# A nanobody against a Hyphomicrobium DUF4258 protein

An arginine near the target's C-terminus marked one edge of the binding site, which ran across a tyrosine-rich patch of strands and loops to a helix bearing a histidine and another arginine. The target was a DUF4258 domain-containing protein from an unclassified Hyphomicrobium, possibly a single domain of it, and the binder was a 125-residue nanobody. All complexes were modelled, so structures and binding outcomes alike were computed rather than measured.

Target sequence: MEQTTFKAICELIAQRKVRVSAHAFARCSKRGILTTEVIFGAAVGSPIEDYPDYHVGPAVLVLQYDGTNLPIHALWGLEKGTTEPAVLVTVYRPDRDEWTPDFRTRRR

Starting nanobody: QVQLVESGGGSVQAGGSLRLSCAASGSTSGLFLLGWFRQAPGKEREGVAALRTLTGKTYYADSVKGRFTVSLDNAKNTVYLQMNSLKPEDTALYYCAAADTITSRFDVPEKYDYWGQGTQVTVSA

Computed backbone of the complex, before any changes:
């Protein structure tokens, strides 16, 4: 799969056309993750999984690192039928039990 | 929040079929893992089947593979469990569960945030 969704997400972030979902906001607050770091870290992040057929709209899972150089996974998307904004759908810190040491590949 | 309501349980003779439904309501957009668990009297709750919403990928316990099918109707926010070739050992209280996890294993109850009330399935010999 080409990384078309990730390119669109990065373009929208550069234009400041971003929305943080209520779910992602709650997850960031609970986990001590700064949403501004997630938003502005995405362009230098690595897309690791692509979900072009997700029923809500195309989405991409992005490996990013926060301001203390700790890994995070951010799910970014576009709502079906829209060209903007880029939506931060959810964020979490990846678990070594579920991901390879580089946090790019699922162990199962 | 999220509410899950199961239906479709009942009694059936061995070899029969049942279809369970789980209707989800509330803030369902953040649910990335939808699962079915069951608990027989005197036993621990066990994972039966699940579906990841981002990909549609499905997972099954070995004891039900080939007999049970999990599916999702996104328009109705309803997950189904089609149970074919039922056996007496399938007798249990069946629970629908949902989680906001993208990565957790499907069969770990502690990873699920929302649970239904359960629907009884009884399979007679």
């Amino acid at each position: 799969m080409e990384q078309t969704t990730f390119k669109a997400i990065c373009e929208l972030i550069a234009q400041r056309k971003v929305r943080v979902s209520a779910h992602a906001f709650a997850r960031c607050s609970k986990r001590g993750i700064l949403t501004t770091e997630v938003i502005f870290g995405a362009a230098v992040g690595s897309p690791i999984e692509d979900y072009p057929d997700y029923h809500v709209g195309p989405a991409v899972l992005v490996l990013q690192y926060d301001g203390t150089n700790l890994p995070i996974h951010a799910l970014w998307g576009l709502e079906k039928g829209t060209t903007e904004p880029a939506v931060l759908v959810t964020v979490y810190r990846p678990d070594r039990d579920e991901w390879t040491p580089d946090f790019r590949t699922r162990r199962r | 929040q999220v509410q899950l309501v199961e239906s479709g349980g009942g009694s059936v003779q061995a070899g029969g079929s049942l279809r369970l439904s789980c209707a989800a309501s509330g803030s369902t957009s953040g649910l990335f893992l939808l699962g079915w668990f069951r608990q027989a009297p005197g036993k621990e709750r066990e994972g039966v089947a699940a579906l990841r919403t981002l990909t549609g990928k499905t997972y099954y316990a070995d004891s039900v593979k080939g007999r049970f099918t999990v599916s999702l109707d996104n328009a109705k926010n309803t997950v189904y469990l089609q149970m074919n070739s039922l056996k007496p050992e399938d007798t249990a209280l069946y629970y629908c569960a949902a989680a906001d996890t993208i990565t957790s294993r499907f069969d770990v109850p502690e990873k699920y945030d929302y649970w239904g009330q359960g629907t009884q399935v009884t399979v007679s010999a």

Residues were numbered sequentially along each chain, not by an antibody scheme. Each step was made on the baseline, the best design up to that point, and substitutions always refer to the binder.

## CDR1 and CDR3

The first step, L33→F, changed a CDR1 residue that had no steady contact with the target. Predicted affinity declined from the baseline. F33 made no steady contact either, but CDR3 shifted: binder T103 stopped resting against target Y92 and E98, and binder R105 approached the like-charged target R108. The larger ring may have disturbed the loops indirectly.

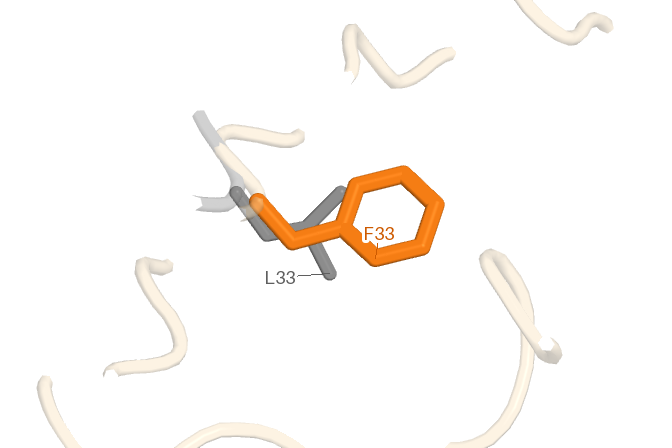
Close-up of L33→F, with the old side chain in gray and the new one in orange; target residues, blue in these views, are too distant to appear here. In every panel, a dashed line is a polar contact in that particular model; some don't hold up in repeat predictions, and the text doesn't count them.

T103→K replaced a CDR3 threonine that lay against target Y92, E98 and W99 and hydrogen-bonded to E98. As a result, predicted affinity was lower. The lysine still touched E98 and gained a backbone hydrogen bond to target R106, but it formed no salt bridge and gave up the side-chain hydrogen bond. A short hydroxyl side chain probably suited this spot better.

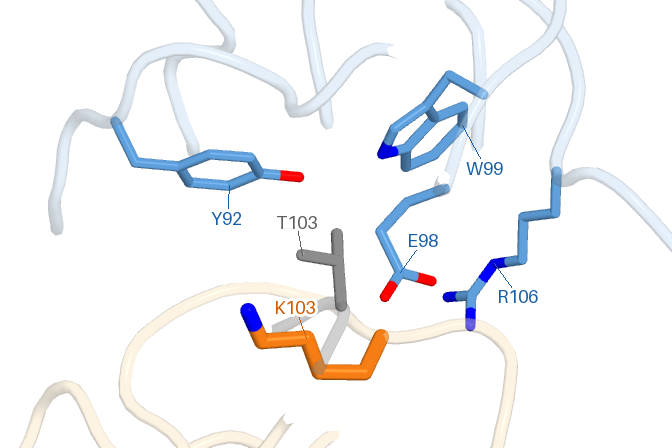
T103→K beside target Y92, E98, W99 and R106.

## CDR2 and the target tyrosines

L54→S changed the CDR2 leucine that nestled among target Y51, Y54 and L75. This variant was predicted to bind far more weakly than the baseline. The complex could not be modelled with confidence, suggesting that serine was too small and polar to fill the hydrophobic patch.

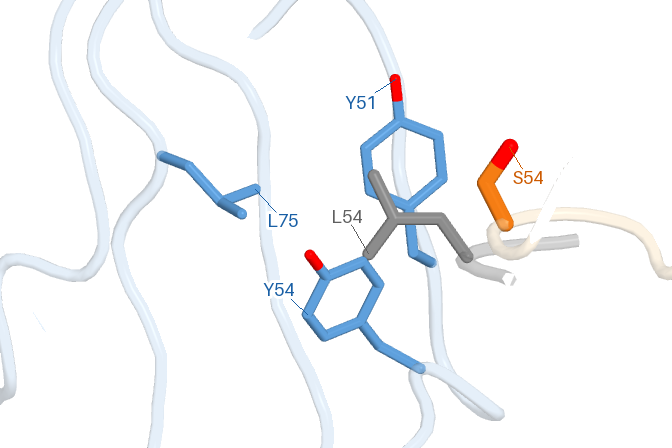
L54→S with target Y51, Y54 and L75.

The next step combined T53→I, at a residue that only grazed target Y54, with L54→V at the same patch. Predicted affinity fell steeply, and no reliable binding arrangement emerged. Valine may have lacked leucine's reach, although the effects of the two substitutions could not be separated.

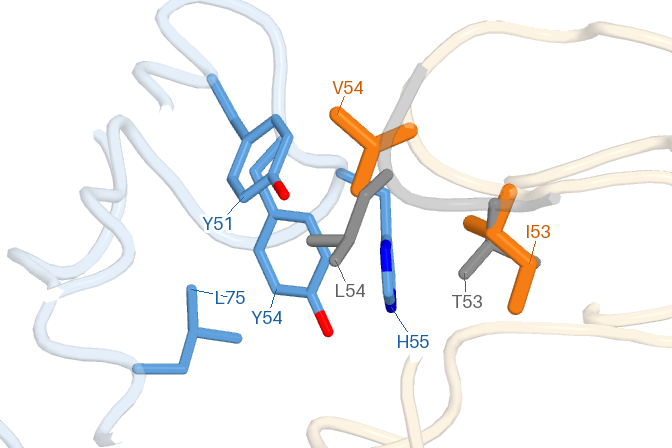
T53→I and L54→V near target Y51, Y54, H55 and L75.

L54→I was then paired with I102→R in CDR3, where the isoleucine contacted target L75 and Y92 and made a backbone hydrogen bond to target R106. Together they caused a large loss of predicted affinity, again without a dependable model. Either the altered branching at position 54 or a positive charge in a greasy site near R106 could have been responsible.

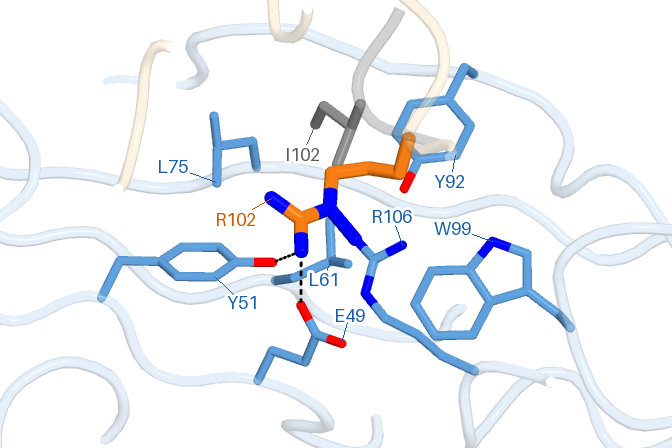
I102→R among target residues including L61, L75, Y92, W99 and R106.

## The rim at target H23 and R27

D113→S removed a CDR3 carboxylate that made only marginal contact with target R27. The variant matched the baseline in predicted binding and was not kept. The serine had no steady target contact, so the original charge had apparently contributed little.

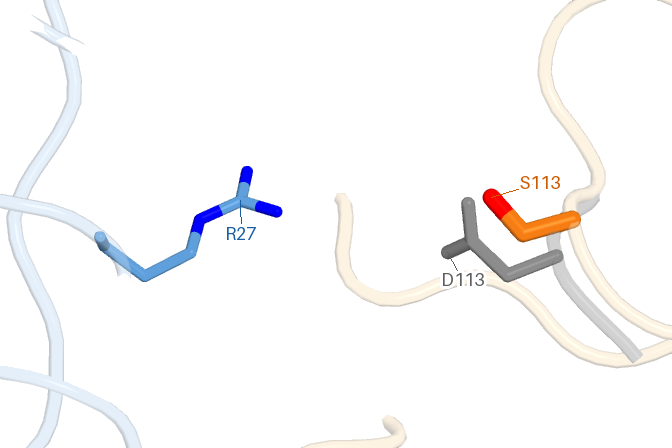
D113→S near target R27.

G30→N added a side chain at a CDR1 position that just brushed target H23. Predicted affinity again showed no real departure from the baseline. N30 settled against H23 and the backbone of binder S29 bonded to target Y54, but binder S104 lost its hydrogen bond to target E98. These changes may have offset each other, and the starting design remained the baseline.

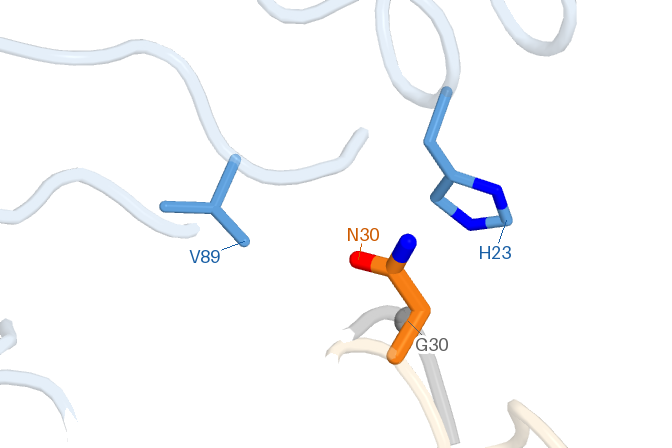
G30→N with target H23 and V89.

## Around target Y51 and E98

T55→S removed a methyl group from the CDR2 residue resting on target Y51. Predicted affinity rose as a result, and this design became the baseline. S55 kept the same contact, so the contacts did not explain the gain; a smaller side chain may simply have fitted more easily.

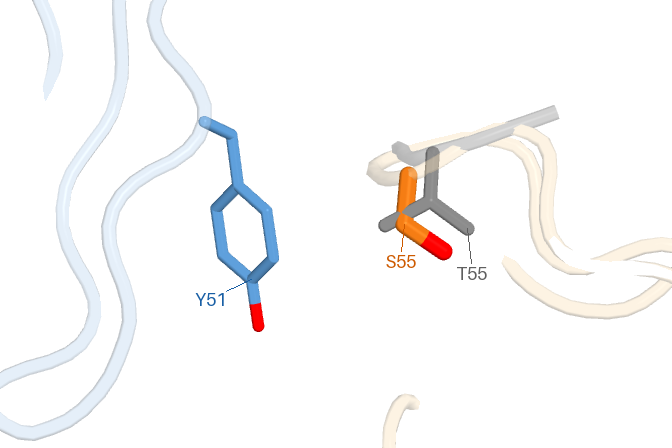
T55→S against target Y51.

L54→H placed an imidazole where leucine had met target Y51, Y54 and L75. This variant was expected to bind far less well than the baseline, and its placement on the target was uncertain. A flat, polar ring was presumably a poor substitute for a branched hydrocarbon, even beside aromatic residues.

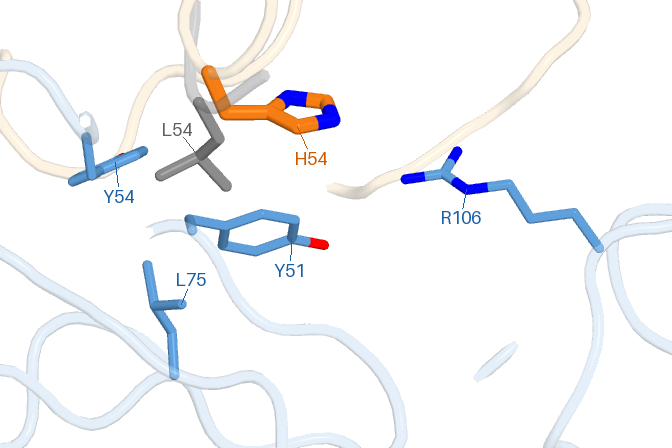
L54→H with target Y51, Y54, L75 and R106.

S104→K replaced a CDR3 serine that hydrogen-bonded to target E98. Predicted affinity declined. Despite its complementary charge, the lysine hardly reached E98, and binder S55 lost contact with target Y51. A short, well-placed hydrogen bond appeared more useful than a long cationic side chain.

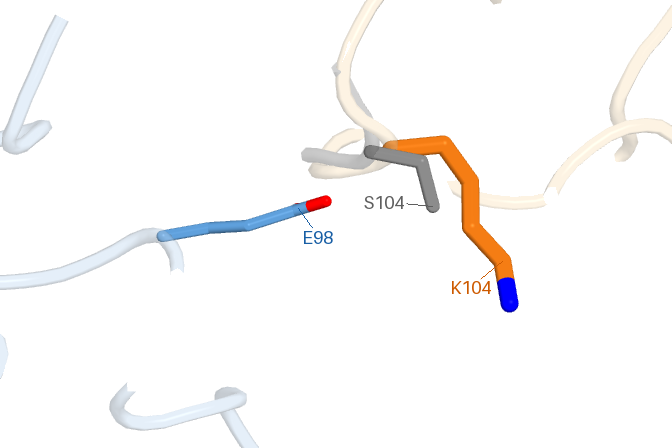
S104→K near target E98.

L54→D introduced a carboxylate in place of the leucine lying against target Y51, Y54 and L75. Much of the predicted affinity was lost, and no trustworthy complex was obtained. Burying a charge in this patch would probably cost hydration with little in return.

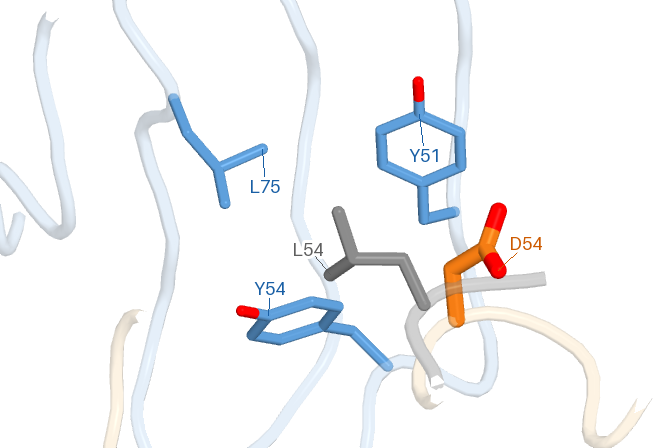
L54→D with target Y51, Y54 and L75.

## The target's C-terminal region

Two CDR3 substitutions came next: T101→S, at a residue without steady target contact, and R105→N, at one that lightly touched target E98 and R108. The double variant outperformed the baseline in predicted binding, and both were carried forward. S101 remained out of contact, whereas N105 lay against R108. Salt bridges appeared from binder D107 to target R108 and from binder K111 to target E98. Removing a positive charge near R108 may have allowed this, but neither substitution was tested alone.

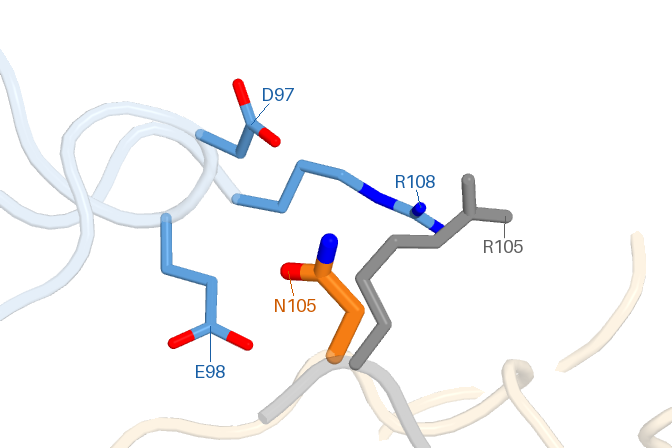
R105→N with target D97, E98 and R108.

R52→D reversed the charge of a CDR2 residue that pressed against the like-charged target R106. Predicted affinity improved, and this design became the baseline. D52 formed a salt bridge with R106, and binder S104 gained hydrogen bonds to target R106 and E98. Binder I102 lost contact with target L61, L75 and R106, but turning repulsion into attraction evidently outweighed that.

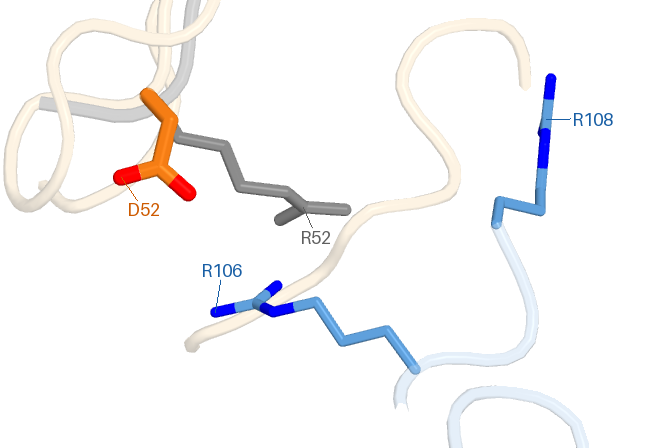
R52→D with target R106 and R108.

D52→A and L54→Q together altered both that salt bridge and the residue contacting target Y51, Y54 and L75. The result was a large loss of predicted affinity. The binder shifted on the target, A52 had no steady contact, and Q54 touched the tyrosines but not L75. Lost charge pairing and poorer hydrophobic packing could each have contributed.

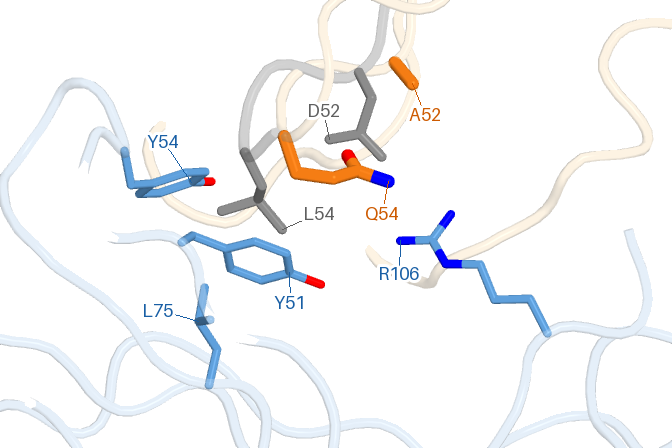
D52→A and L54→Q with target Y51, Y54, L75 and R106.

## The strand surface and its margins

F32→Q replaced the CDR1 ring that covered target L75 and T90. This variant was predicted to bind far more weakly than the baseline. The glutamine only skimmed those residues, and contacts elsewhere were lost, including that of binder S55 with target Y51. The broad nonpolar ring probably helped seat the whole interface.

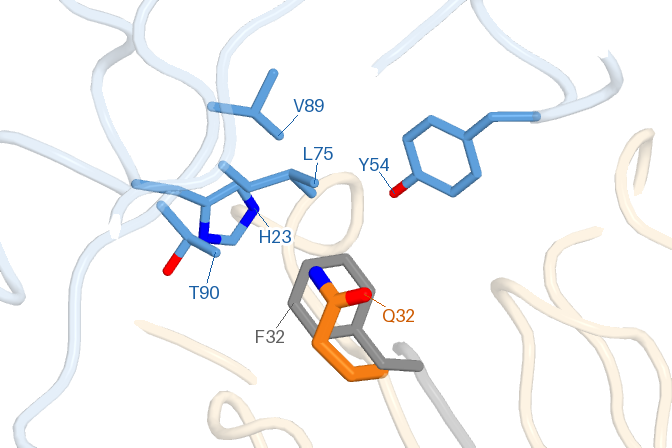
F32→Q with target H23, Y54, L75, V89 and T90.

I102→P changed the CDR3 residue that now rested on target Y92. Predicted affinity dropped sharply. Proline touched both Y92 and target W99, but the hydrogen bonds from the binder D100 backbone to target R27 and from binder S104 to target R106 disappeared. Its constrained backbone may have distorted the loop.

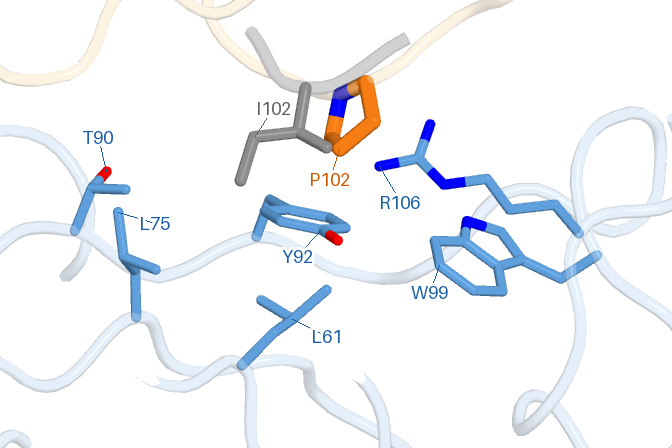
I102→P among target residues including L75, Y92, W99 and R106.

D100→T and T103→S were made together in CDR3. The aspartate had formed a salt bridge and a backbone hydrogen bond with target R27, and the threonine a hydrogen bond with target E98. Predicted affinity was neither gained nor lost, and the pair was not kept. T100 hydrogen-bonded to R27 and contacted target H23, while S103 preserved the bond to E98. The salt bridge thus seemed replaceable, at least in this combination.

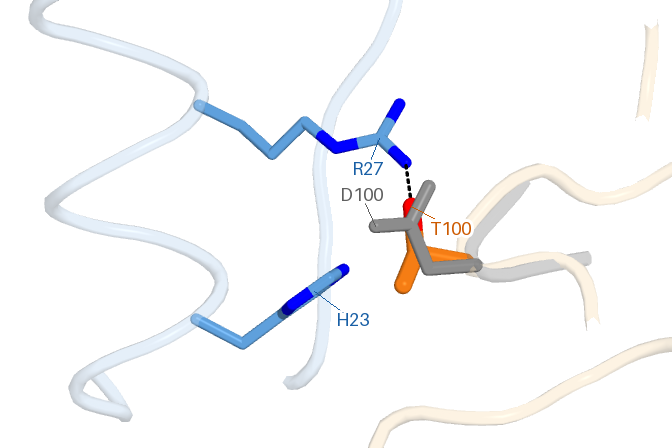
D100→T with target H23 and R27.

S55→Y put a large ring at the CDR2 position adjoining target Y51. The variant fell short of the baseline in predicted binding, even though it retained that contact and added packing and a hydrogen bond with target E49. The contacts did not explain the decline, but the order of serine, threonine and tyrosine suggested a preference for small size.

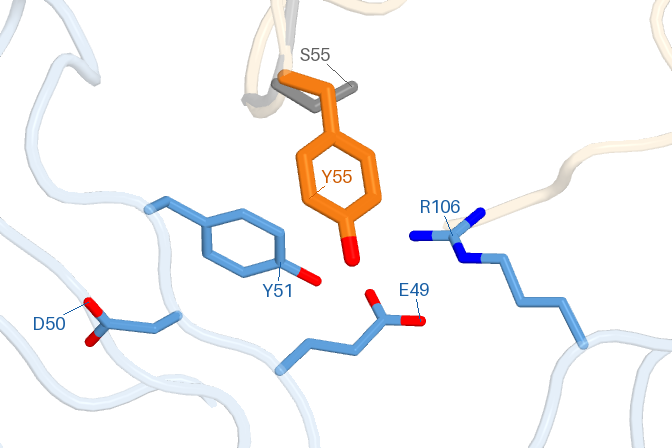
S55→Y with target E49, D50, Y51 and R106.

S104→K was tried on the newer baseline, in which the serine hydrogen-bonded to target R106, bonded through its backbone to target E98 and lay against target R108. Predicted affinity declined steeply. The lysine kept the backbone bond and reached the backbone of target R107, but the salt bridge between binder D52 and target R106 was lost. A positive charge among these arginines probably disrupted the polar network, which was more developed than when lysine was first tried.

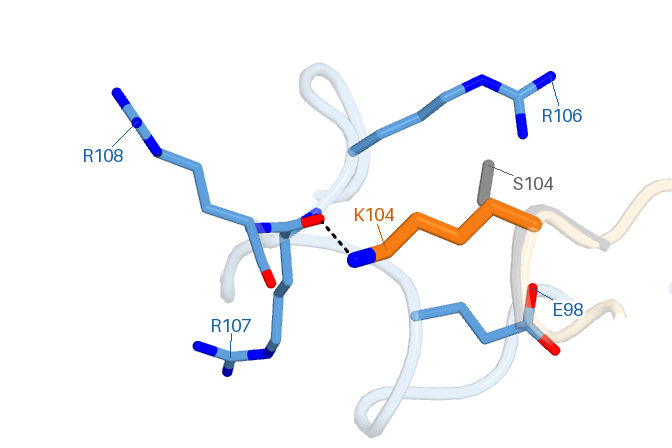
S104→K with target E98, R106, R107 and R108.

## What the target favored

The best design carried R52→D, T55→S, T101→S and R105→N. It was predicted to bind far better than the starting nanobody, with a confidently modelled interface.

Final nanobody: QVQLVESGGGSVQAGGSLRLSCAASGSTSGLFLLGWFRQAPGKEREGVAALDTLSGKTYYADSVKGRFTVSLDNAKNTVYLQMNSLKPEDTALYYCAAADSITSNFDVPEKYDYWGQGTQVTVSA

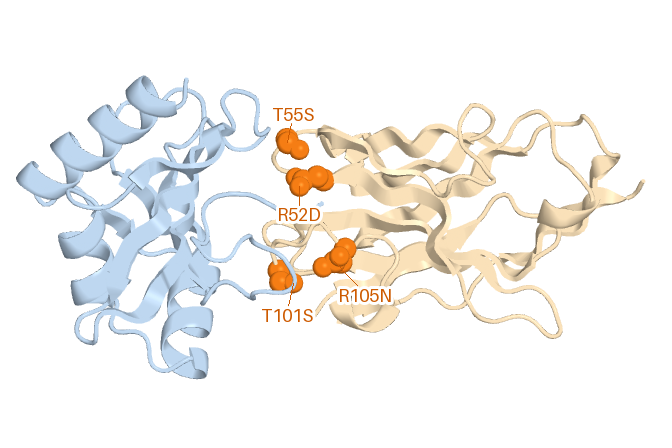
The whole final complex, with the target in pale blue, the binder in pale orange and side chains that differ from the start as orange spheres.

The predictions favored a hydrophobic center with leucine at binder position 54, against target Y51, Y54 and L75, and phenylalanine at 32, over target L75 and T90. Every design lacking that leucine fared far worse, although valine, isoleucine and glutamine were tried only alongside other substitutions. Binder I102 on target Y92 was best left in place, and a small serine was preferred at binder position 55. Framework N74, which hydrogen-bonded to target H55, was never varied.

Toward the target's C-terminus, the predictions favored acidic or short polar side chains: binder D52 opposite target R106, binder D107 opposite target R108, and hydroxyl or amide groups at binder positions 103 to 105 around target E98. Binder K111 paired with target D97 and E98, so positive charge had a place where it could reach acidic partners. At target R27, binder position 100 appeared to accept either aspartate or, alongside T103→S, threonine.

The predictions disfavored polar replacements at binder positions 32 and 54, added bulk at 33 and 55, proline at 102, and positive charge at 52, 103 or 104.